Q: Which surface of the bacterial divalent-cation tolerance protein CutA does this 92-residue minibinder cover?
Target: MAAPLPWLVVTTVGSREQAQQLARTIVHLQLAACAQIEAIESIYRWRGEVLEGSEFRVLFKTQPARYAQIEAAIRQHHPYELPAIHALATCAADPAYAAWVTENSAGKGDHVPTGDLL
Starting binder: GEELRKRIKENAEKVLEIRKRNPQARQRAEDLLNDPNISLEDLIANALVLVRDYPELKPEAMPYVREIMRIFRIIDPDGKAAYVYYHWKQLQ

Predicted complex (target, then binder):
């Protein structure tokens, strides 16, 4: 049975330290096989104004079945009041890579969350 | 137990079949329906997320969603599957 095409779940935080903490938490929970962190510049509207800032984007590589769980986990661990969280589906992937993502994002679906977070 | 879990699964599958009619949601639904290893909790929670993301089909899906949650509270009385209830709250 072929592994499903991976998803990329994306969120943004305000510091590298926050990005690292979120990434470690999500990967430790096996909700994503991998998290990549990149420094970004953001220009956005907030409460009627245009604001600018430096931020850090975290890109999680996961399987589609984990989406609802990873979204909830990101939301609960996220430092922002209104976090950006969304998924990008891939249209093609190397089968060995897709299998690796699936094997390493098995999740804790039956034994959901630590009491302080989910 | 097993009977209640089966009823939940049947209702979740119905919700996902409604979403397969939307081209953008079709692949998402197929990935969930065809995953032999998906947990009941992930199936439910992802079905709730699909209803949230495509609200135009909500009236057709909500009777099944309500039955799912009625039964799920019986089999998870301690609320251990917190992310399921998180997504349920978003729909209400």
């Amino acid at each position: 049975m072929a592994a499903p095409l991976p998803w990329l779940v994306v969120t943004t935080v305000g510091s590298r330290e926050q990005a690292q903490q979120l990434a470690r938490t999500i990967v430790h929970l096996q909700l994503a096989a991998c998290a990549q962190i990149e420094a970004i510049e953001s220009i956005y509207r907030w409460r009627g104004e245009v604001l600018e800032g430096s931020e850090f984007r975290v890109l999680f590589k996961t399987q589609p079945a984990r989406y609802a769980q990873i979204e909830a986990a990101i939301r609960q661990h996220h430092p922002y009041e209104l976090p950006a969280i969304h998924a990008l589906a891939t249209c093609a992937a190397d089968p060995a890579y897709a299998a690796w993502v699936t094997e390493n994002s098995a999740g804790k679906g039956d034994h959901v969350p630590t009491g302080d977070l989910l | 137990g097993e009977e209640l879990r089966k009823r939940i699964k049947e209702n979740a599958e119905k919700v996902l079949e409604i979403r397969k009619r939307n081209p953008q949601a079709r692949q998402r639904a197929e990935d969930l329906l065809n995953d032999p290893n998906i947990s009941l909790e992930d199936l439910i929670a992802n079905a709730l997320v699909l209803v949230r993301d495509y609200p135009e089909l909500k009236p057709e899906a909500m009777p099944y969603v309500r039955e799912i949650m009625r039964i799920f509270r019986i089999i998870d009385p301690d609320g251990k599957a917190a992310y399921v209830y998180y997504h349920w709250k978003q729909l209400q």

A: Mainly the helical stretch from Pro64 to Arg75, along with Trp7 on a strand and a few loop residues. The structures and effects on binding described here all come from prediction, with none measured in a laboratory. Each step is compared with the parent, the best design up to that point.

Q: What does Arg52→Leu do in the binder's third helix?

A: It is predicted to diminish binding sharply. Arg52 forms a salt bridge with the target's Glu71, which leucine cannot do, and the variant has no reliable placement on the target.

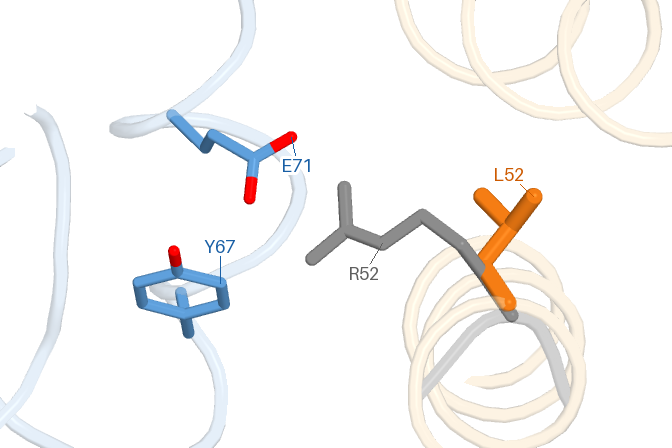
Arg52→Leu overlaid on the parent's pose near Tyr67 and Glu71, with the old side chain gray, the new one orange and target residues blue. Only one of the repeated predictions is pictured each time, with dashes for its possible hydrogen bonds; the description keeps to bonds found in a majority of the models.

Q: And Lys80→Arg, in a binder loop?

A: It ranks about the same. Lys80 has no lasting contact, whereas arginine rests against the target's His111 and hydrogen bonds to it. Meanwhile the binder's Pro36 loses the target's Met1, which may offset the gain.

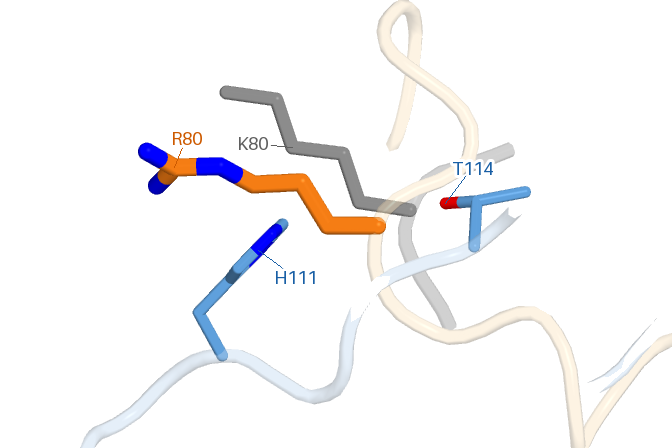
Lys80→Arg with the target's His111 and Thr114.

Q: What about Arg28→Gln/Ala82→Ser?

A: Predicted binding is essentially unchanged. In the second helix, glutamine lies against the target's Trp7 as arginine does, suggesting that this contact needs no charge. In the fifth, serine gives up only alanine's faint touch on the target's Leu118.

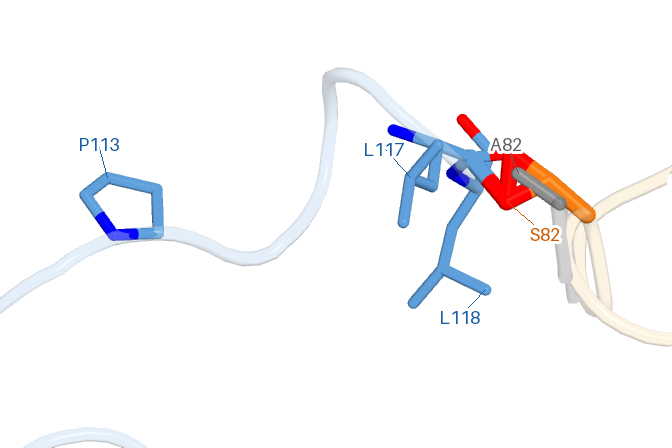
Ala82→Ser with the target's Pro113, Leu117 and Leu118.

Q: How does Asn46→Ile fare in the third helix?

A: It ranks far worse. Asn46 sits against the target's Ala68 and hydrogen bonds to the backbone of both Ala65 and Ala68. Isoleucine is branched and has no amide to make those bonds, which probably explains why no dependable complex emerges.

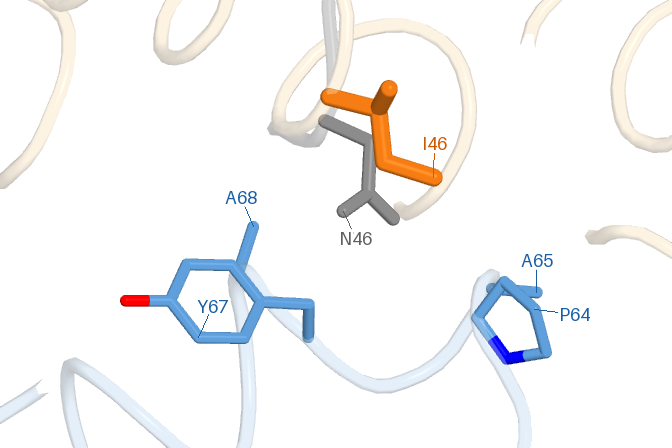
Asn46→Ile with the target's Pro64, Ala65, Tyr67 and Ala68.

Q: And Asp42→Tyr, a turn earlier?

A: The substitution is predicted to diminish binding greatly. Asp42 makes a salt bridge with the target's Arg66 and a hydrogen bond to Gln69. Tyrosine replaces that compact negative group with a large neutral ring, and the binder's position becomes uncertain.

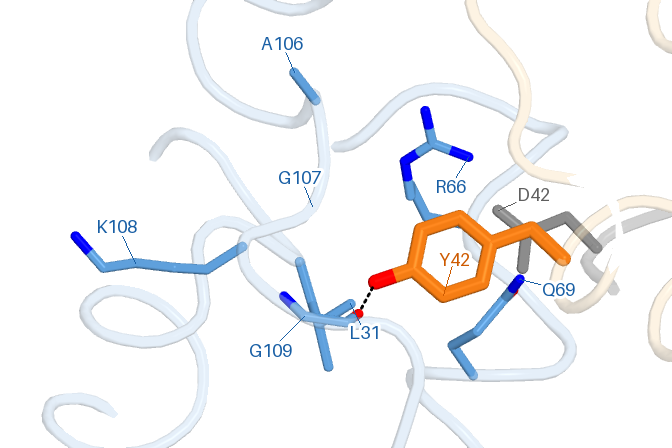
Asp42→Tyr with target residues including Arg66 and Gln69.

Q: What comes of Glu41→Thr/Tyr83→Trp?

A: The ranking holds about level. Position 41, in the third helix, makes no regular contact either way. In the fifth, tryptophan leans on the target's Gln69 as tyrosine does, so another aromatic face seems acceptable. The binder does shift, and its Asp31 leaves the target's Pro64.

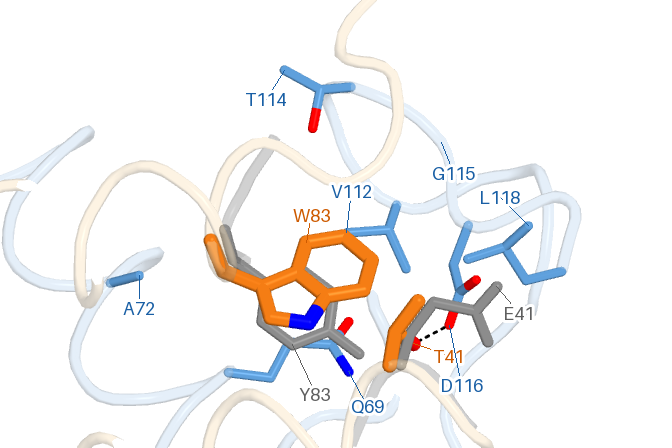
Glu41→Thr/Tyr83→Trp with target residues including Gln69 and Ala72.

Q: And Pro59→Glu/Ile71→Leu, in the fourth helix?

A: The pair is predicted to boost binding and is carried into the new parent. Neither position holds a contact with the target before or after, although the binder's Ala82 now meets the target's Thr114. Glutamate and leucine generally suit helices better than proline and isoleucine, so the effect may come through the fold, but neither can be credited alone.

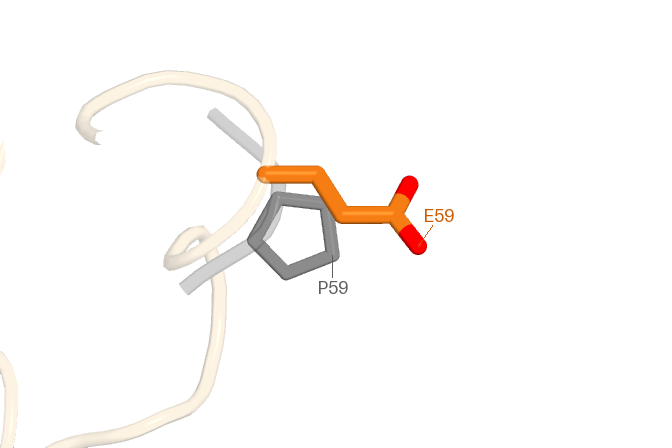
Pro59→Glu, with no target residue close enough to draw.

Q: What does Asn11→Arg do in the first helix?

A: It makes no real difference to the ranking. Neither side chain engages the target, so the added charge has no partner there. The binder's Ala82 loses Thr114 at no evident cost.

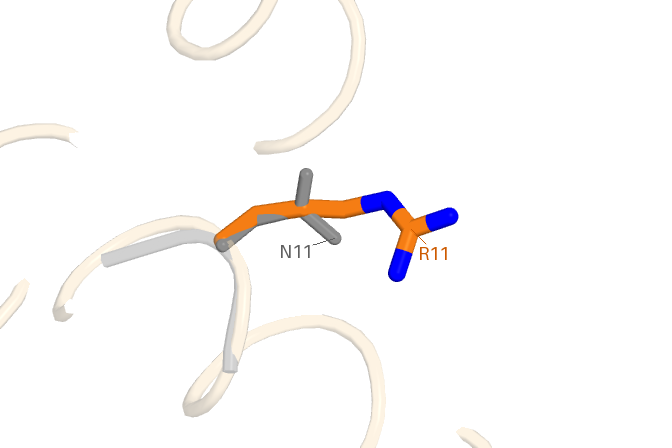
Asn11→Arg, with no target residue within drawing range.

Q: How about Leu32→Ile in the second helix?

A: That ranks worse. In this parent, Leu32 nestles against the target's Ala65, and isoleucine does not keep the contact. The binder's Ile38 also loses Ala65, and Asn46 loses its hydrogen bond to the Ala68 backbone. Branching closer to the main chain may upset the fit of the whole patch.

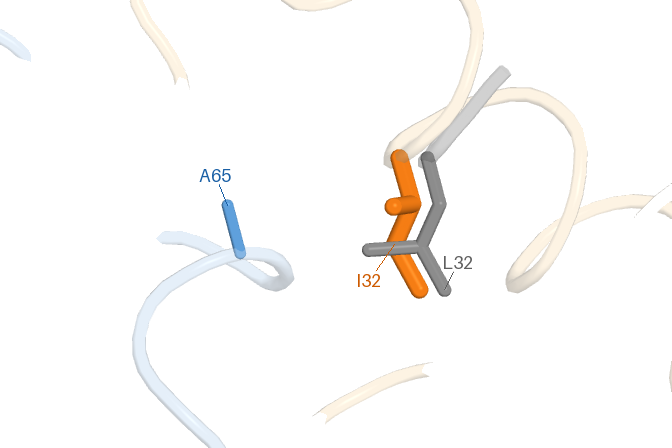
Leu32→Ile with the target's Ala65.

Q: What does Arg52→Leu do on the current parent?

A: Again it ranks far worse. The salt bridge to the target's Glu71 goes, and no trustworthy arrangement is found. The fourth-helix substitutions evidently do not compensate.

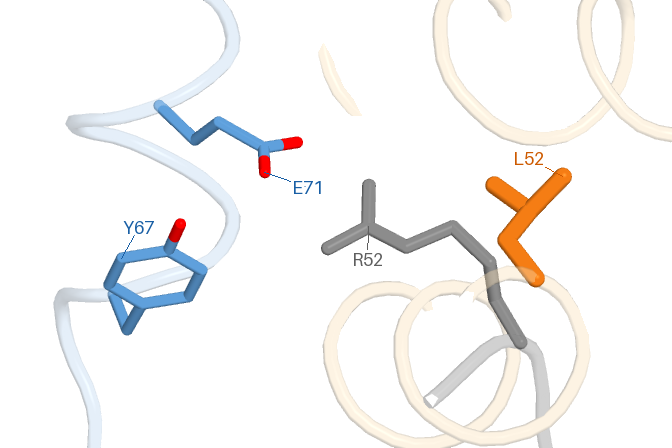
Arg52→Leu with the target's Tyr67 and Glu71.

Q: And Arg52→Tyr?

A: Tyrosine is predicted to diminish binding, though less than leucine. It replaces the Glu71 salt bridge with no persistent contact. The binder shifts, and its Arg28 settles against the target's Pro64 and hydrogen bonds to that backbone, apparently without making up the loss.

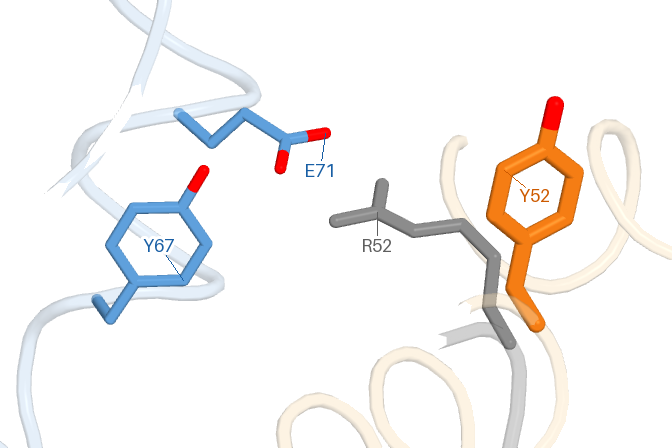
Arg52→Tyr with the target's Tyr67 and Glu71.

Q: What happens with Arg19→Met in the first helix?

A: It ranks better, and this variant becomes the parent. Neither arginine nor methionine holds on to the target, and the binder's Ala82 slips off Thr114. The contacts do not explain the gain.

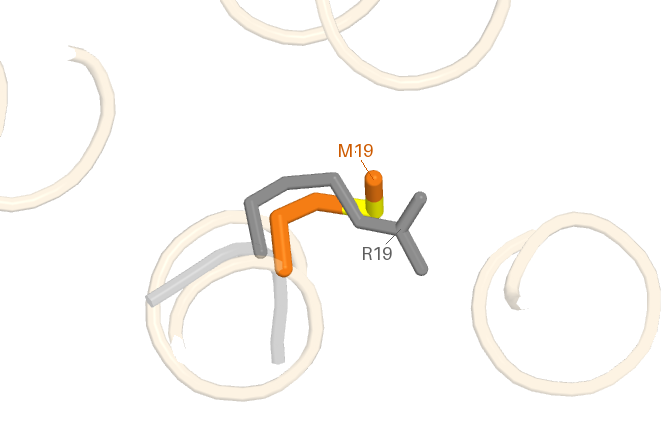
Arg19→Met, with no target residue near enough to show.

Q: And Ala45→Leu in the third helix?

A: Predicted binding diminishes steeply. Ala45 only grazes the target's Ala68, and with leucine the binder finds no convincing seat. The methyl group probably occupies a gap too narrow for a larger side chain.

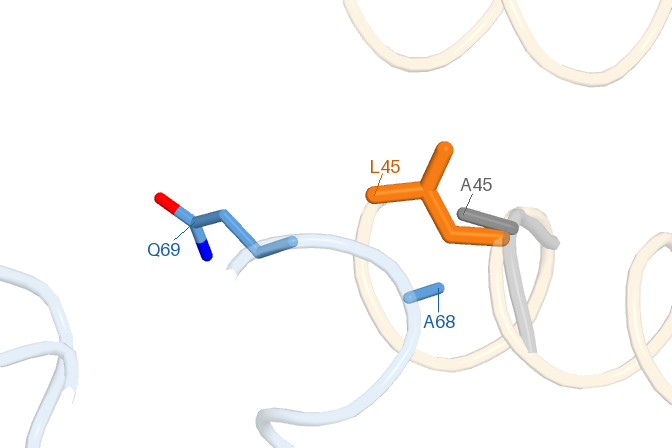
Ala45→Leu overlaid on the parent's pose, with the target's Ala68 and Gln69.

Q: How does Tyr83→Lys turn out?

A: It ranks far worse. Tyr83 lays its ring against the target's Gln69, while the lysine variant cannot be placed with confidence. Since tryptophan is tolerated in the earlier pair, the site likely favors a broad aromatic surface over a thin, charged chain.

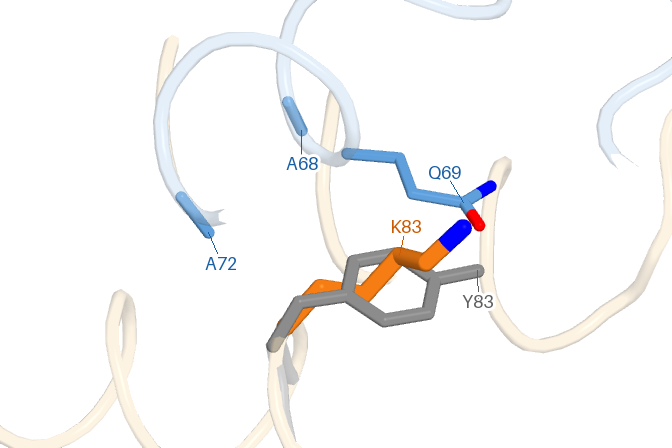
Tyr83→Lys overlaid on the parent's pose, with the target's Ala68, Gln69 and Ala72.

Q: What about Ala45→His?

A: Histidine is predicted to diminish binding severely. Alanine's light touch on the target's Ala68 gives way to an unresolved complex. A polar ring fares as poorly as greasy leucine, which points to size as the problem.

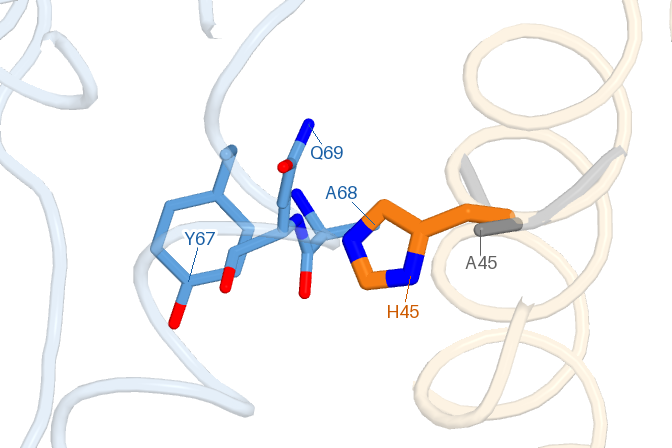
Ala45→His overlaid on the parent's pose, with the target's Tyr67, Ala68 and Gln69.

Q: And Asp31→Ile in the second helix?

A: This is predicted to boost binding, and it joins the parent. Asp31 touches the target's Pro64 in the starting design but no longer does so consistently by this step. Isoleucine restores the contact, and its hydrocarbon side chain is plausibly a better match for the nonpolar proline ring than a carboxylate is.

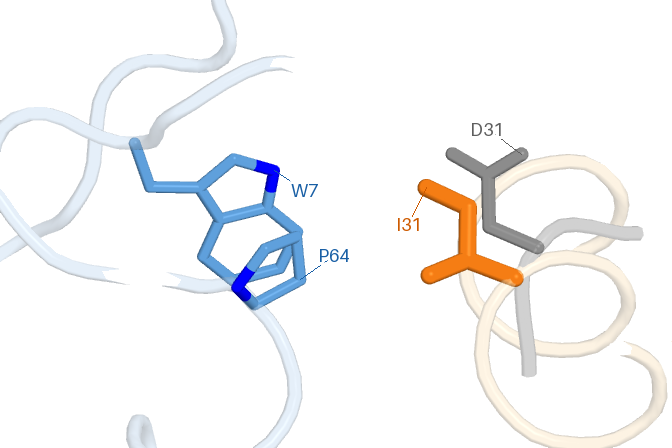
Asp31→Ile with the target's Trp7 and Pro64.

Q: What does Arg52→Asn do?

A: The variant ranks worse, so the parent stays. Short, neutral asparagine loses the Glu71 salt bridge and finds no other partner. The binder's Tyr83 comes to rest on the target's Ala68, while Asn46 no longer lies snugly against it. Leucine, tyrosine and asparagine all fall short of arginine, suggesting that its charge and reach matter.

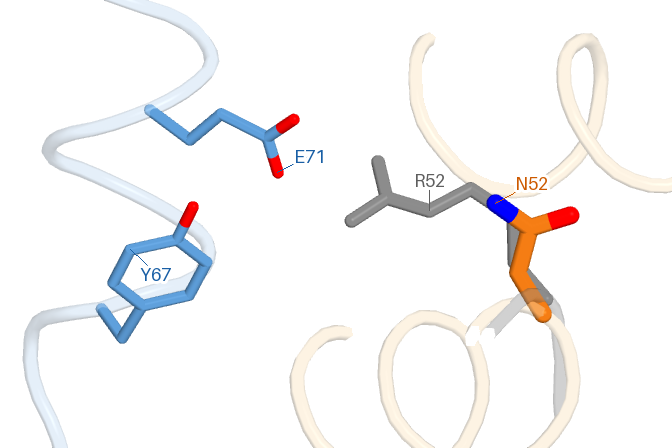
Arg52→Asn with the target's Tyr67 and Glu71.

Q: Which design is best overall?

A: The one carrying Arg19→Met/Asp31→Ile/Pro59→Glu/Ile71→Leu. It ranks far better than the start, and its interface is predicted with confidence.
Final binder: GEELRKRIKENAEKVLEIMKRNPQARQRAEILLNDPNISLEDLIANALVLVRDYPELKEEAMPYVREIMRLFRIIDPDGKAAYVYYHWKQLQ

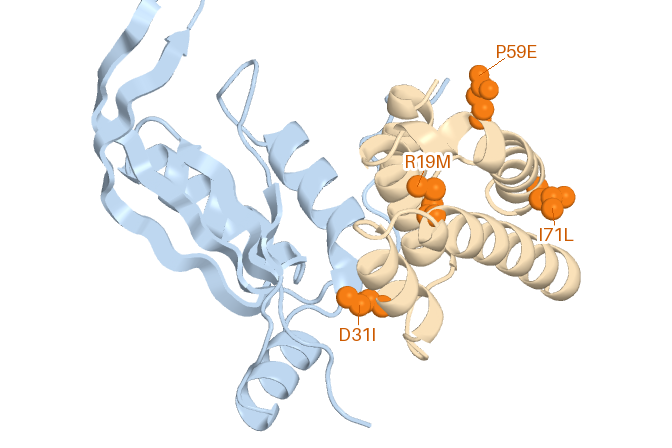
The final complex, with the target pale blue, the binder pale orange and side chains that differ from the start as orange spheres.

Q: What does this target want from a binder?

A: The predictions favor a close fit along the target's Pro64 to Arg75 stretch, anchored by polar side chains on the binder's third helix. These are an acidic Asp42 for Arg66, an Asn46 amide for the backbone of Ala65 and Ala68, and a long, positive Arg52 for Glu71. Between them, position 45 does best as small alanine.

Around those anchors, the predictions favor nonpolar binder residues, with Ile31 against Pro64 and Leu32 near Ala65, and an aromatic ring at position 83 against Gln69. The binder's Pro36, Ile38, Val49, Tyr86 and His87 also contribute contacts, but no step varies them. Edge positions 28, 80 and 82 look more forgiving, and substitutions away from the interface can help for reasons the contacts leave open.

The changes to avoid are those that remove either salt bridge or the backbone hydrogen bonds, add bulk at position 45, swap leucine for isoleucine at 32, or put lysine in place of the ring at 83.